Q: What surface of the target does the binder cover?

A: The antibody Fv covers a patch of short helices and neighbouring loops on a bacterial MoaD/ThiS family protein, mixing hydrophobic side chains, charges and exposed backbone. Every structure and outcome here is a computational prediction, and none comes from an assay.

Q: These are the starting sequences.

Target: MQVNVKLLGWMREFLGDGIAHFDDKDFELAEGHTLGELINTLGFRTETPFMTMQNGDRVVDSVLDTTVIKDGDKIVFVPPLKGG

Starting Fv: VH: QVQLVQSGAEVKKPGASVKVSCKASGYTFTSSLIHWVRQAPGQGLEWMGTISPDDDYENYAQKFQGRVSMTRDTSTSTVYMELSSLRYEDTAVYYCARRSYYYINNTIPRVIQAFAYWGQGTLVTVSS VL: QSVLTQPASVSGSPGQSITISCTGTSSDIGDNNYLSWYQQHPGKAPKLMIYEVSKRPSGVSSRFSGSKSGNTASLTISGLQAEDEADYYCFSYPGNNSFVFGGGTKLTVL

The two are predicted to dock like this:
Amino acid sequence: MQVNVKLLGWMREFLGDGIAHFDDKDFELAEGHTLGELINTLGFRTETPFMTMQNGDRVVDSVLDTTVIKDGDKIVFVPPLKGG
Amino acid sequence: QVQLVQSGAEVKKPGASVKVSCKASGYTFTSSLIHWVRQAPGQGLEWMGTISPDDDYENYAQKFQGRVSMTRDTSTSTVYMELSSLRYEDTAVYYCARRSYYYINNTIPRVIQAFAYWGQGTLVTVSS
Amino acid sequence: QSVLTQPASVSGSPGQSITISCTGTSSDIGDNNYLSWYQQHPGKAPKLMIYEVSKRPSGVSSRFSGSKSGNTASLTISGLQAEDEADYYCFSYPGNNSFVFGGGTKLTVL
Repeated sequence: MQVNVKLLGWMREFLGDGIAHFDDKDFELAEGHTLGELINTLGFRTETPFMTMQNGDRVVDSVLDTTVIKDGDKIVFVPPLKGG
Repeated sequence: QVQLVQSGAEVKKPGASVKVSCKASGYTFTSSLIHWVRQAPGQGLEWMGTISPDDDYENYAQKFQGRVSMTRDTSTSTVYMELSSLRYEDTAVYYCARRSYYYINNTIPRVIQAFAYWGQGTLVTVSS
Repeated sequence: QSVLTQPASVSGSPGQSITISCTGTSSDIGDNNYLSWYQQHPGKAPKLMIYEVSKRPSGVSSRFSGSKSGNTASLTISGLQAEDEADYYCFSYPGNNSFVFGGGTKLTVL
């Protein structure tokens, strides 16, 4: 299945070199892949807290490992606010 | 090839400020955080802070809060570290550094969580 | 405050193997695989020798190997050569922009 992923701000580093500002990246994932598995695969689980959006809806941290990604999903990860 | 080229050595008096530059080349400047690490003579490595080159993210070690400021200029692919209220113990070599990445199965990027690229270092001497 | 403890110095003869230890907490070492080693010759910037406990960057000799057991990481250098004489630092990234260096170990090749 195809999934579109965007990491905002300093988190964009986890999409690798050559990703332009505000660009996203498409991934081919196995059916039944969860948001938690995607986070582990890209290697930023250690960067908590961050905010997860699935098709514009907030997904709370406690359900990331059980939230299934669907074909054509748009996933956005947002770093924590800097106190403002 | 990735290069980080720093400004030249500086001699300062106690109470002054110093601003060290780090010019990046060989990669997309906005794609990687830049870190600053210092090393006093005969001493170990000490992380000072991190700056994002393309947003307003900055993170400073608690020891340097209030004395360190990091800025960037994307038009010249350069970051700056300024340390104020200099003391004799601030005599050190100051490095800029960045992380790198590898690819899992040639498709999935993974950040190497270590500083793979370093500038040549800038000696700052605080002397009266 | 996190601290990574290394011996101040170690020594070995050409051709021998030596091991440099790095001891920390479970969050810095035991439960964390973002653990690295740097080599630094006098007057030079540090060079990344090992990352993710045991992986070598391209161009690093297979004489350098890394491992960990519990809260102790180890760098092993086999077939010691004169050019291995340097300072060695362990480094841990447990996450959330927390960067932890060891105090460093001076390796002398006698």

How are the residues named?

A: H: marks the binder's heavy chain and L: its light chain; target residues have no prefix. Numbering runs sequentially along each chain and follows no antibody scheme. Each mutant is made from the running best, initially the starting Fv, and compared with it.

Q: What does L:P94A do in CDR-L3?

A: It is predicted to be neutral. The proline only grazes T46, and alanine has no steady target contact, so the ring probably contributes little. Elsewhere, H:Y101 moves its hydrogen bond from the backbone of D17 to that of E13 and packs against E13. The starting Fv remains the running best.

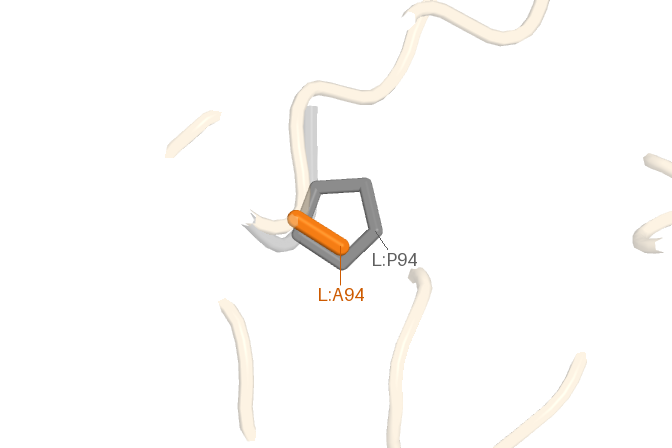
Close-up of L:P94A, with the old side chain gray and the new one orange; target residues, blue in these close-ups, are too distant to appear here. These views use one predicted model apiece and draw its polar contacts as dashes; only those that persist from model to model count as bonds in the text.

Q: And H:D56E, in CDR-H2?

A: This replacement is also predicted to be neutral, and is not kept. The backbone of H:D56 hydrogen-bonds to K82, whereas the longer glutamate makes no lasting contact. Nearby H:E58 gains a salt bridge with K82, which may offset the loss.

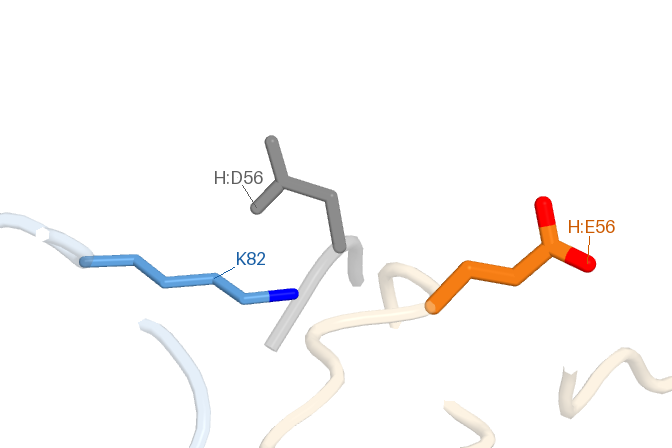
H:D56E beside target residue K82.

Q: How does H:T28S fare in CDR-H1?

A: The prediction is neutral, leaving the running best unchanged. Threonine and serine both just brush D17 and G18, so the methyl group that distinguishes them seems to have little to do at this edge of the interface.

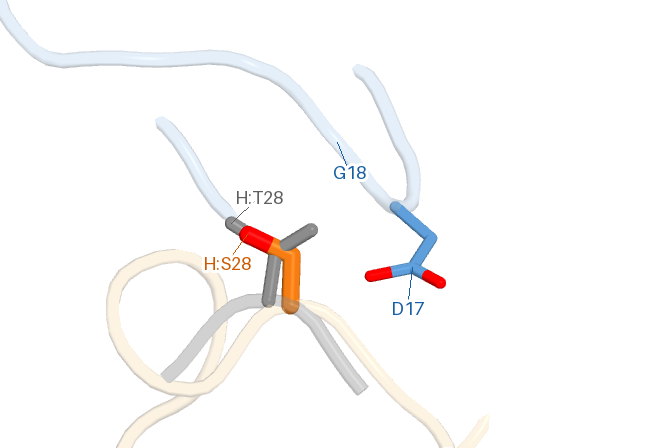
H:T28S with target residues D17 and G18.

Q: What about H:R110P, in CDR-H3?

A: It is predicted to be strongly deleterious and is discarded. The arginine lies against G43, just past a target helix; with proline, the complex cannot be modelled with confidence. Proline lacks arginine's reach and hydrogen-bond donors and also restricts the backbone, any of which could matter.

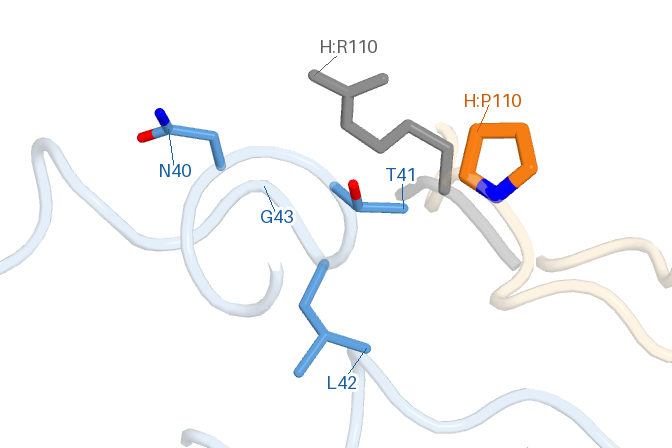
H:R110P with target residues N40, T41, L42 and G43.

Q: What happens with H:L33T and L:Y93L together?

A: The pair is predicted to be highly deleterious, and neither is retained. H:L33, in CDR-H1, packs against W10 and hydrogen-bonds to E13 through its backbone. L:Y93, in CDR-L3, rests against E47 and hydrogen-bonds to it. The mutant has no reliable pose. Threonine offers less hydrophobic surface and leucine has no hydroxyl, but their effects cannot be separated.

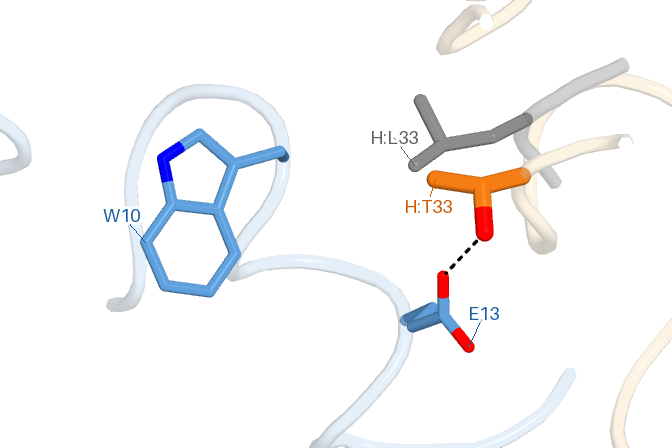
H:L33T with target residues W10 and E13.

Q: What comes of H:P109E, in CDR-H3?

A: It is predicted to be beneficial and becomes the running best. Proline packs against L15, G16 and F27; glutamate lies along G16 and D17 and hydrogen-bonds to the backbone of D17, despite their like charges.

The surroundings adjust too. H:R98 gains a salt bridge with D17, H:S31 gives up its hydrogen bond to D17 and packs against G18, H:Y101 switches its hydrogen bond from the D17 backbone to the E13 backbone, and H:R110 loses its packing on G43. The new polar contacts plausibly outweigh the repulsion and the lost packing.

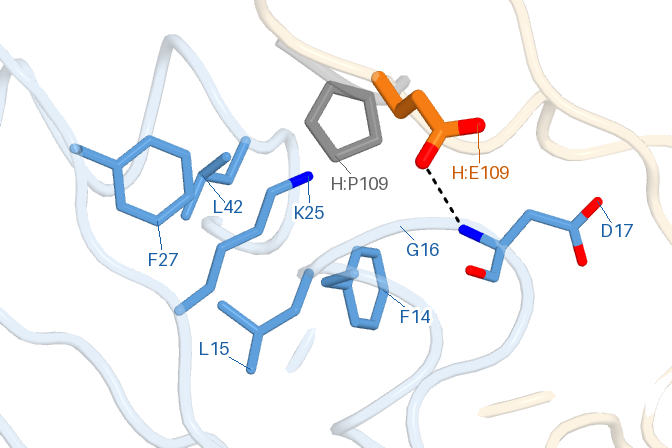
H:P109E with target residues F14, L15, G16, D17, K25, F27 and L42.

Q: How about L:N96H, in CDR-L3?

A: A strongly deleterious effect is predicted, so the asparagine stays. L:N96 packs against E47, hydrogen-bonds to it through its own backbone, and also bonds to the backbone of T48. With histidine in this background, no trustworthy pose emerges, so there are no new contacts to explain the drop.

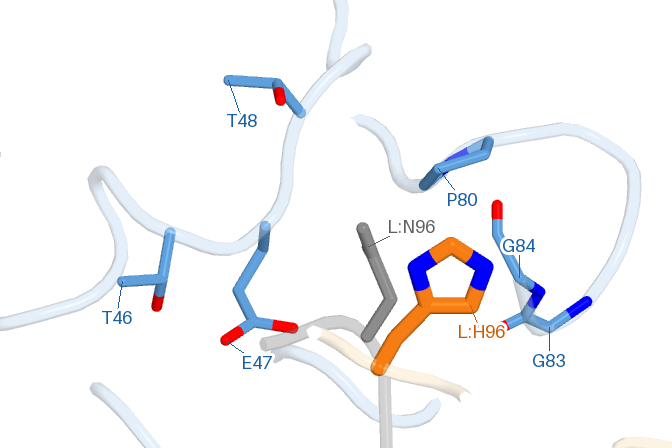
L:N96H laid onto the earlier design's pose, with target residues T46, E47, T48, P80, G83 and G84.

Q: What does H:V111L do in CDR-H3?

A: This one is predicted to be highly beneficial, and it joins H:P109E in the running best. Valine packs against F14, while leucine reaches both F14 and E13. Its extra carbon probably fills the space against this helix more fully, covering the aromatic ring and the nonpolar stem of the glutamate.

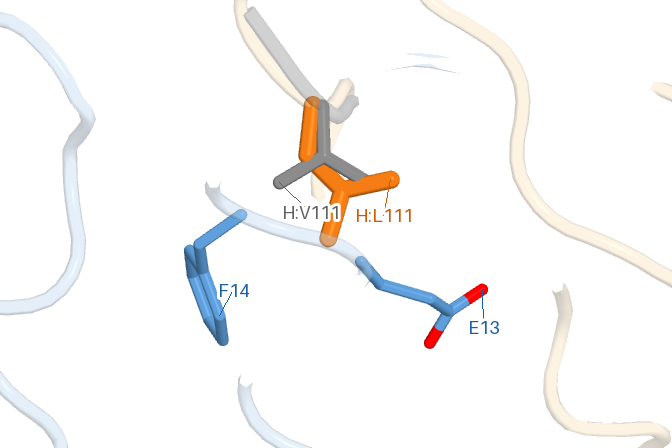
H:V111L with target residues E13 and F14.

Q: And H:S31K, in CDR-H1?

A: It is predicted to be neutral and is not carried forward. Serine touches G18 and I19; lysine touches only I19 and forms no salt bridge. H:D55 trades its salt bridge with R12 for a hydrogen bond to the W10 backbone, while H:Y101 and H:R110 lose hydrogen bonds to the backbones of G16 and T41, respectively. The contacts alone do not explain why these losses cost nothing overall.

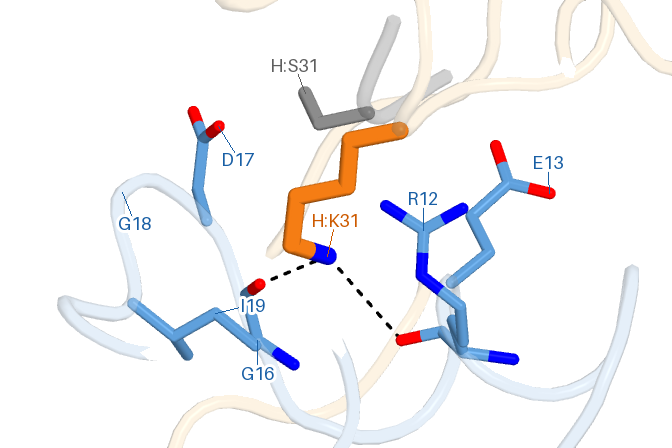
H:S31K with target residues R12, E13, G16, D17, G18 and I19.

Q: What is the effect of H:R110Y?

A: Tyrosine is predicted to be strongly deleterious, so arginine remains. In the running best, H:R110 hydrogen-bonds to the backbones of N40 and T41 and lies against G43. Tyrosine packs along T41, L42 and G43 but makes no such bonds. Carbonyls at the end of a helix often lack partners, and a positively charged donor probably suits them better than a ring does.

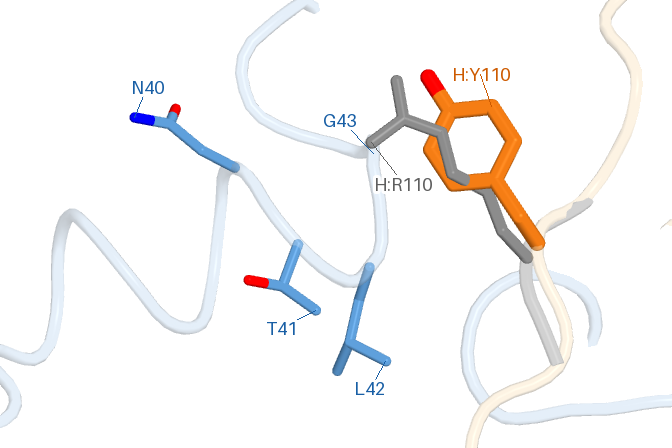
H:R110Y with target residues N40, T41, L42 and G43.

Q: How does H:Y57V turn out, in CDR-H2?

A: It is predicted to be highly deleterious and is dropped. Tyrosine packs against W10, whereas the short valine has no steady contact with the target. The binder shifts, H:D54 and H:D55 lose their salt bridges with R12, and H:E109 leaves G16. This suggests that the aromatic contact helps position the whole Fv.

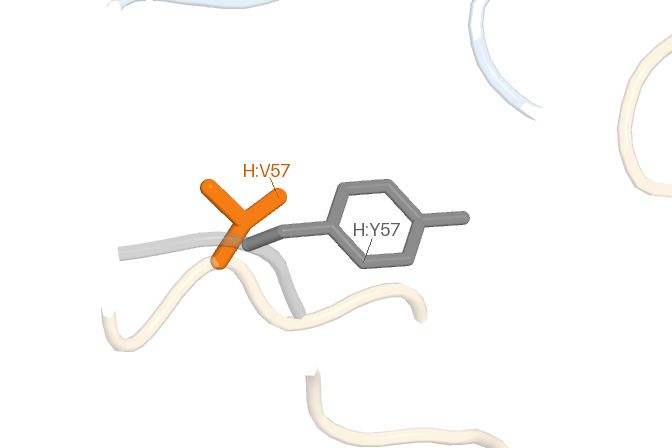
H:Y57V, with the old binder laid onto the new pose and no target residue close enough to draw.

Q: What about H:L111Y?

A: The predicted effect is strongly deleterious, and leucine is retained. Leucine sits against E13 and F14, but the tyrosine mutant cannot be placed confidently on the target. Taken with valine, this suggests a space of limited size that leucine fills and a rigid ring with a polar tip does not fit.

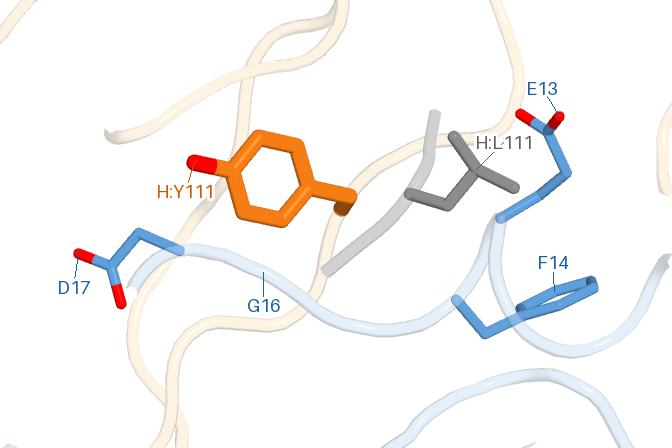
H:L111Y with target residues E13, F14, G16 and D17.

Q: And H:R110Q?

A: Glutamine is predicted to be deleterious, though less so than proline or tyrosine, and is not kept. It preserves the hydrogen bond to the T41 backbone but loses arginine's contacts with N40 and G43. Elsewhere, H:Y103 gains a hydrogen bond to D17, and H:T107 packs against F27 and bonds to K25 through its backbone. These gains fall short; a shorter, uncharged donor seems to do only part of arginine's job.

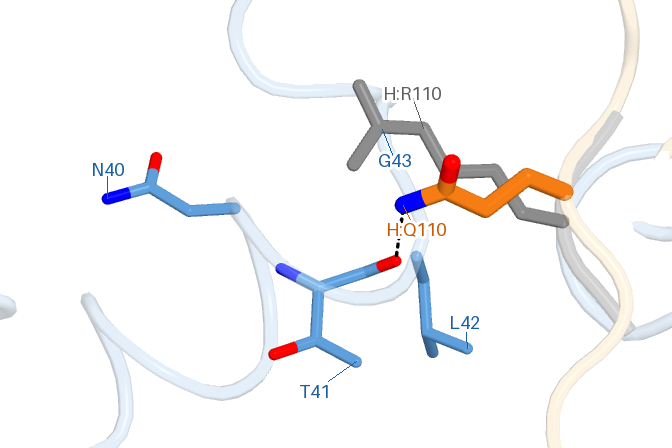
H:R110Q with target residues N40, T41, L42 and G43.

Q: What does H:Q113F do in CDR-H3?

A: It is predicted to be highly deleterious, so the running best stands. Glutamine packs against F14, and phenylalanine touches both F14 and G43. The contacts do not account for the drop, although the ring may crowd this spot. Touching more of the target is no guarantee of a better prediction.

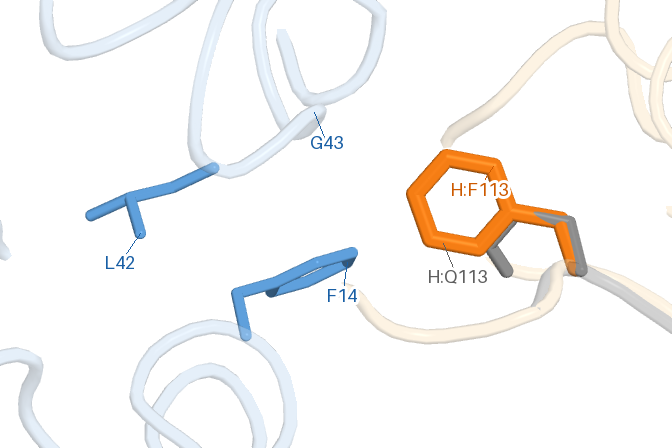
H:Q113F with target residues F14, L42 and G43.

Q: What comes of combining H:D55N with H:R110K?

A: Together they are predicted to be strongly deleterious, and both are set aside. H:D55, in CDR-H2, forms a salt bridge with R12, and H:R110 contacts N40, T41 and G43. No dependable pose is found for the mutant. Asparagine removes a negative charge, while lysine stays positive but lacks arginine's broad, flat array of donors. Either or both could be responsible.

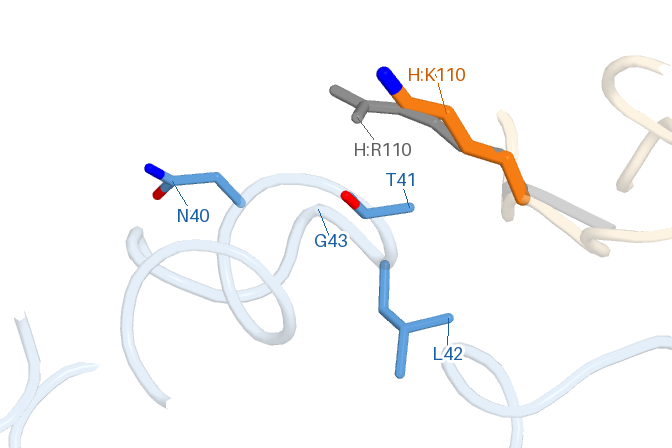
H:R110K laid onto the earlier design's pose, with target residues N40, T41, L42 and G43.

Q: How does H:R110F fare?

A: Phenylalanine is predicted to be highly deleterious, and arginine stays. The ring only packs against T41, giving up the hydrogen bonds to the N40 and T41 backbones and the contact with G43. As with tyrosine, packing seems a poor substitute for bonding to this helix end.

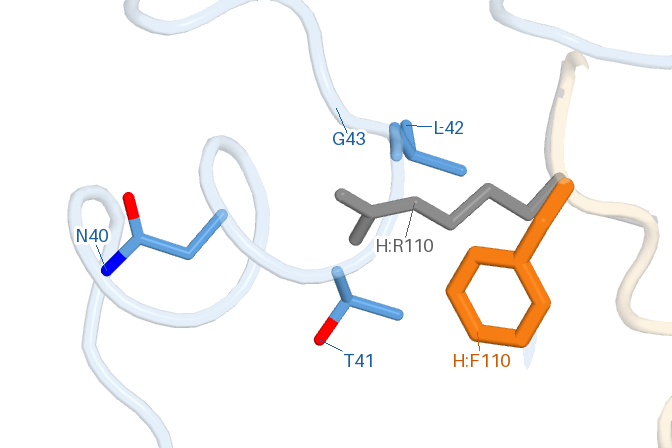
H:R110F with target residues N40, T41, L42 and G43.

Q: What happens with H:S32H and L:N96H together?

A: The pair is predicted to be beneficial and enters the running best. In CDR-H1, H:S32 only skims E13, whereas histidine packs against E13 and D17 and hydrogen-bonds to D17 and the G18 backbone. L:H96 keeps the asparagine's contacts with E47 and T48 and adds a hydrogen bond to the T46 backbone. H:S31 gains a bond to the I19 backbone, and the backbone of H:L33 loses its bond to E13.

Histidine offers both a flat face and hydrogen bonding, which may suit these polar sites. Neither replacement can take the credit alone: H:S32H is never tested singly, and the earlier L:N96H mutant, predicted to be strongly deleterious, also lacked H:V111L.

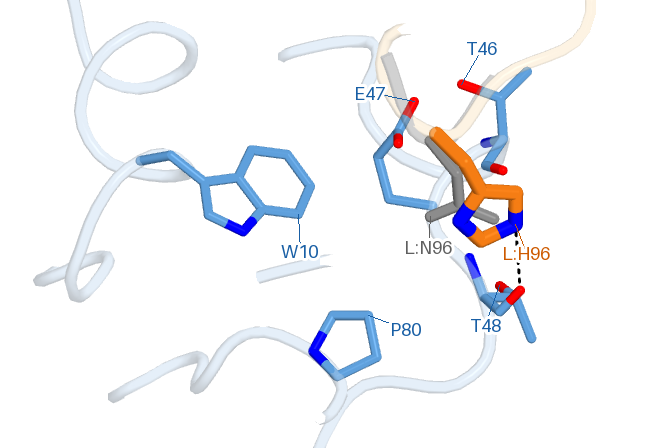
L:N96H with target residues W10, T46, E47, T48 and P80.

Q: Which design is best overall?

A: The one carrying H:S32H, H:P109E, H:V111L and L:N96H. It is predicted to bind far better than the starting Fv, and its interface is modelled with confidence.

Final Fv: VH: QVQLVQSGAEVKKPGASVKVSCKASGYTFTSHLIHWVRQAPGQGLEWMGTISPDDDYENYAQKFQGRVSMTRDTSTSTVYMELSSLRYEDTAVYYCARRSYYYINNTIERLIQAFAYWGQGTLVTVSS VL: QSVLTQPASVSGSPGQSITISCTGTSSDIGDNNYLSWYQQHPGKAPKLMIYEVSKRPSGVSSRFSGSKSGNTASLTISGLQAEDEADYYCFSYPGHNSFVFGGGTKLTVL

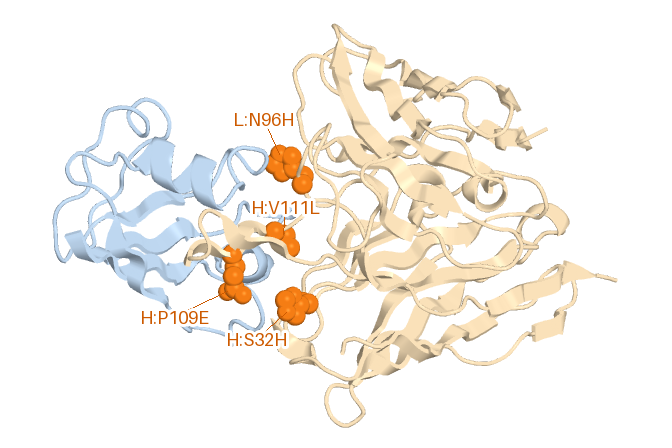
The whole final complex, with the target pale blue, the binder pale orange and the side chains that differ from the start as orange spheres.

Q: What does this target want from a binder?

A: The predictions favor well-fitted packing on the helix bearing W10, E13 and F14: an aromatic at H:57 against W10, leucine at H:111 against E13 and F14, and glutamine over phenylalanine at H:113. At the N40 and T41 backbone they favor the long, charged donor H:R110 over every alternative tried.

Polar partners surround this core. In the final model, H:D54 pairs with R12, H:R99 with E13, H:R98 with D17 and H:E109 with K25, while H:Y101 lies along E13, G16 and D17. Histidines at H:32 and L:96, supported only as a pair, hydrogen-bond to the loops around D17 and E47. H:L33 on W10 and L:Y93 on E47 look worth preserving, though they too are only changed together.

H:28, H:31, H:56 and L:94 tolerate the replacements tried, without predicted gain. The predictions argue against shrinking H:Y57, replacing H:R110, or putting aromatic rings at H:111 or H:113.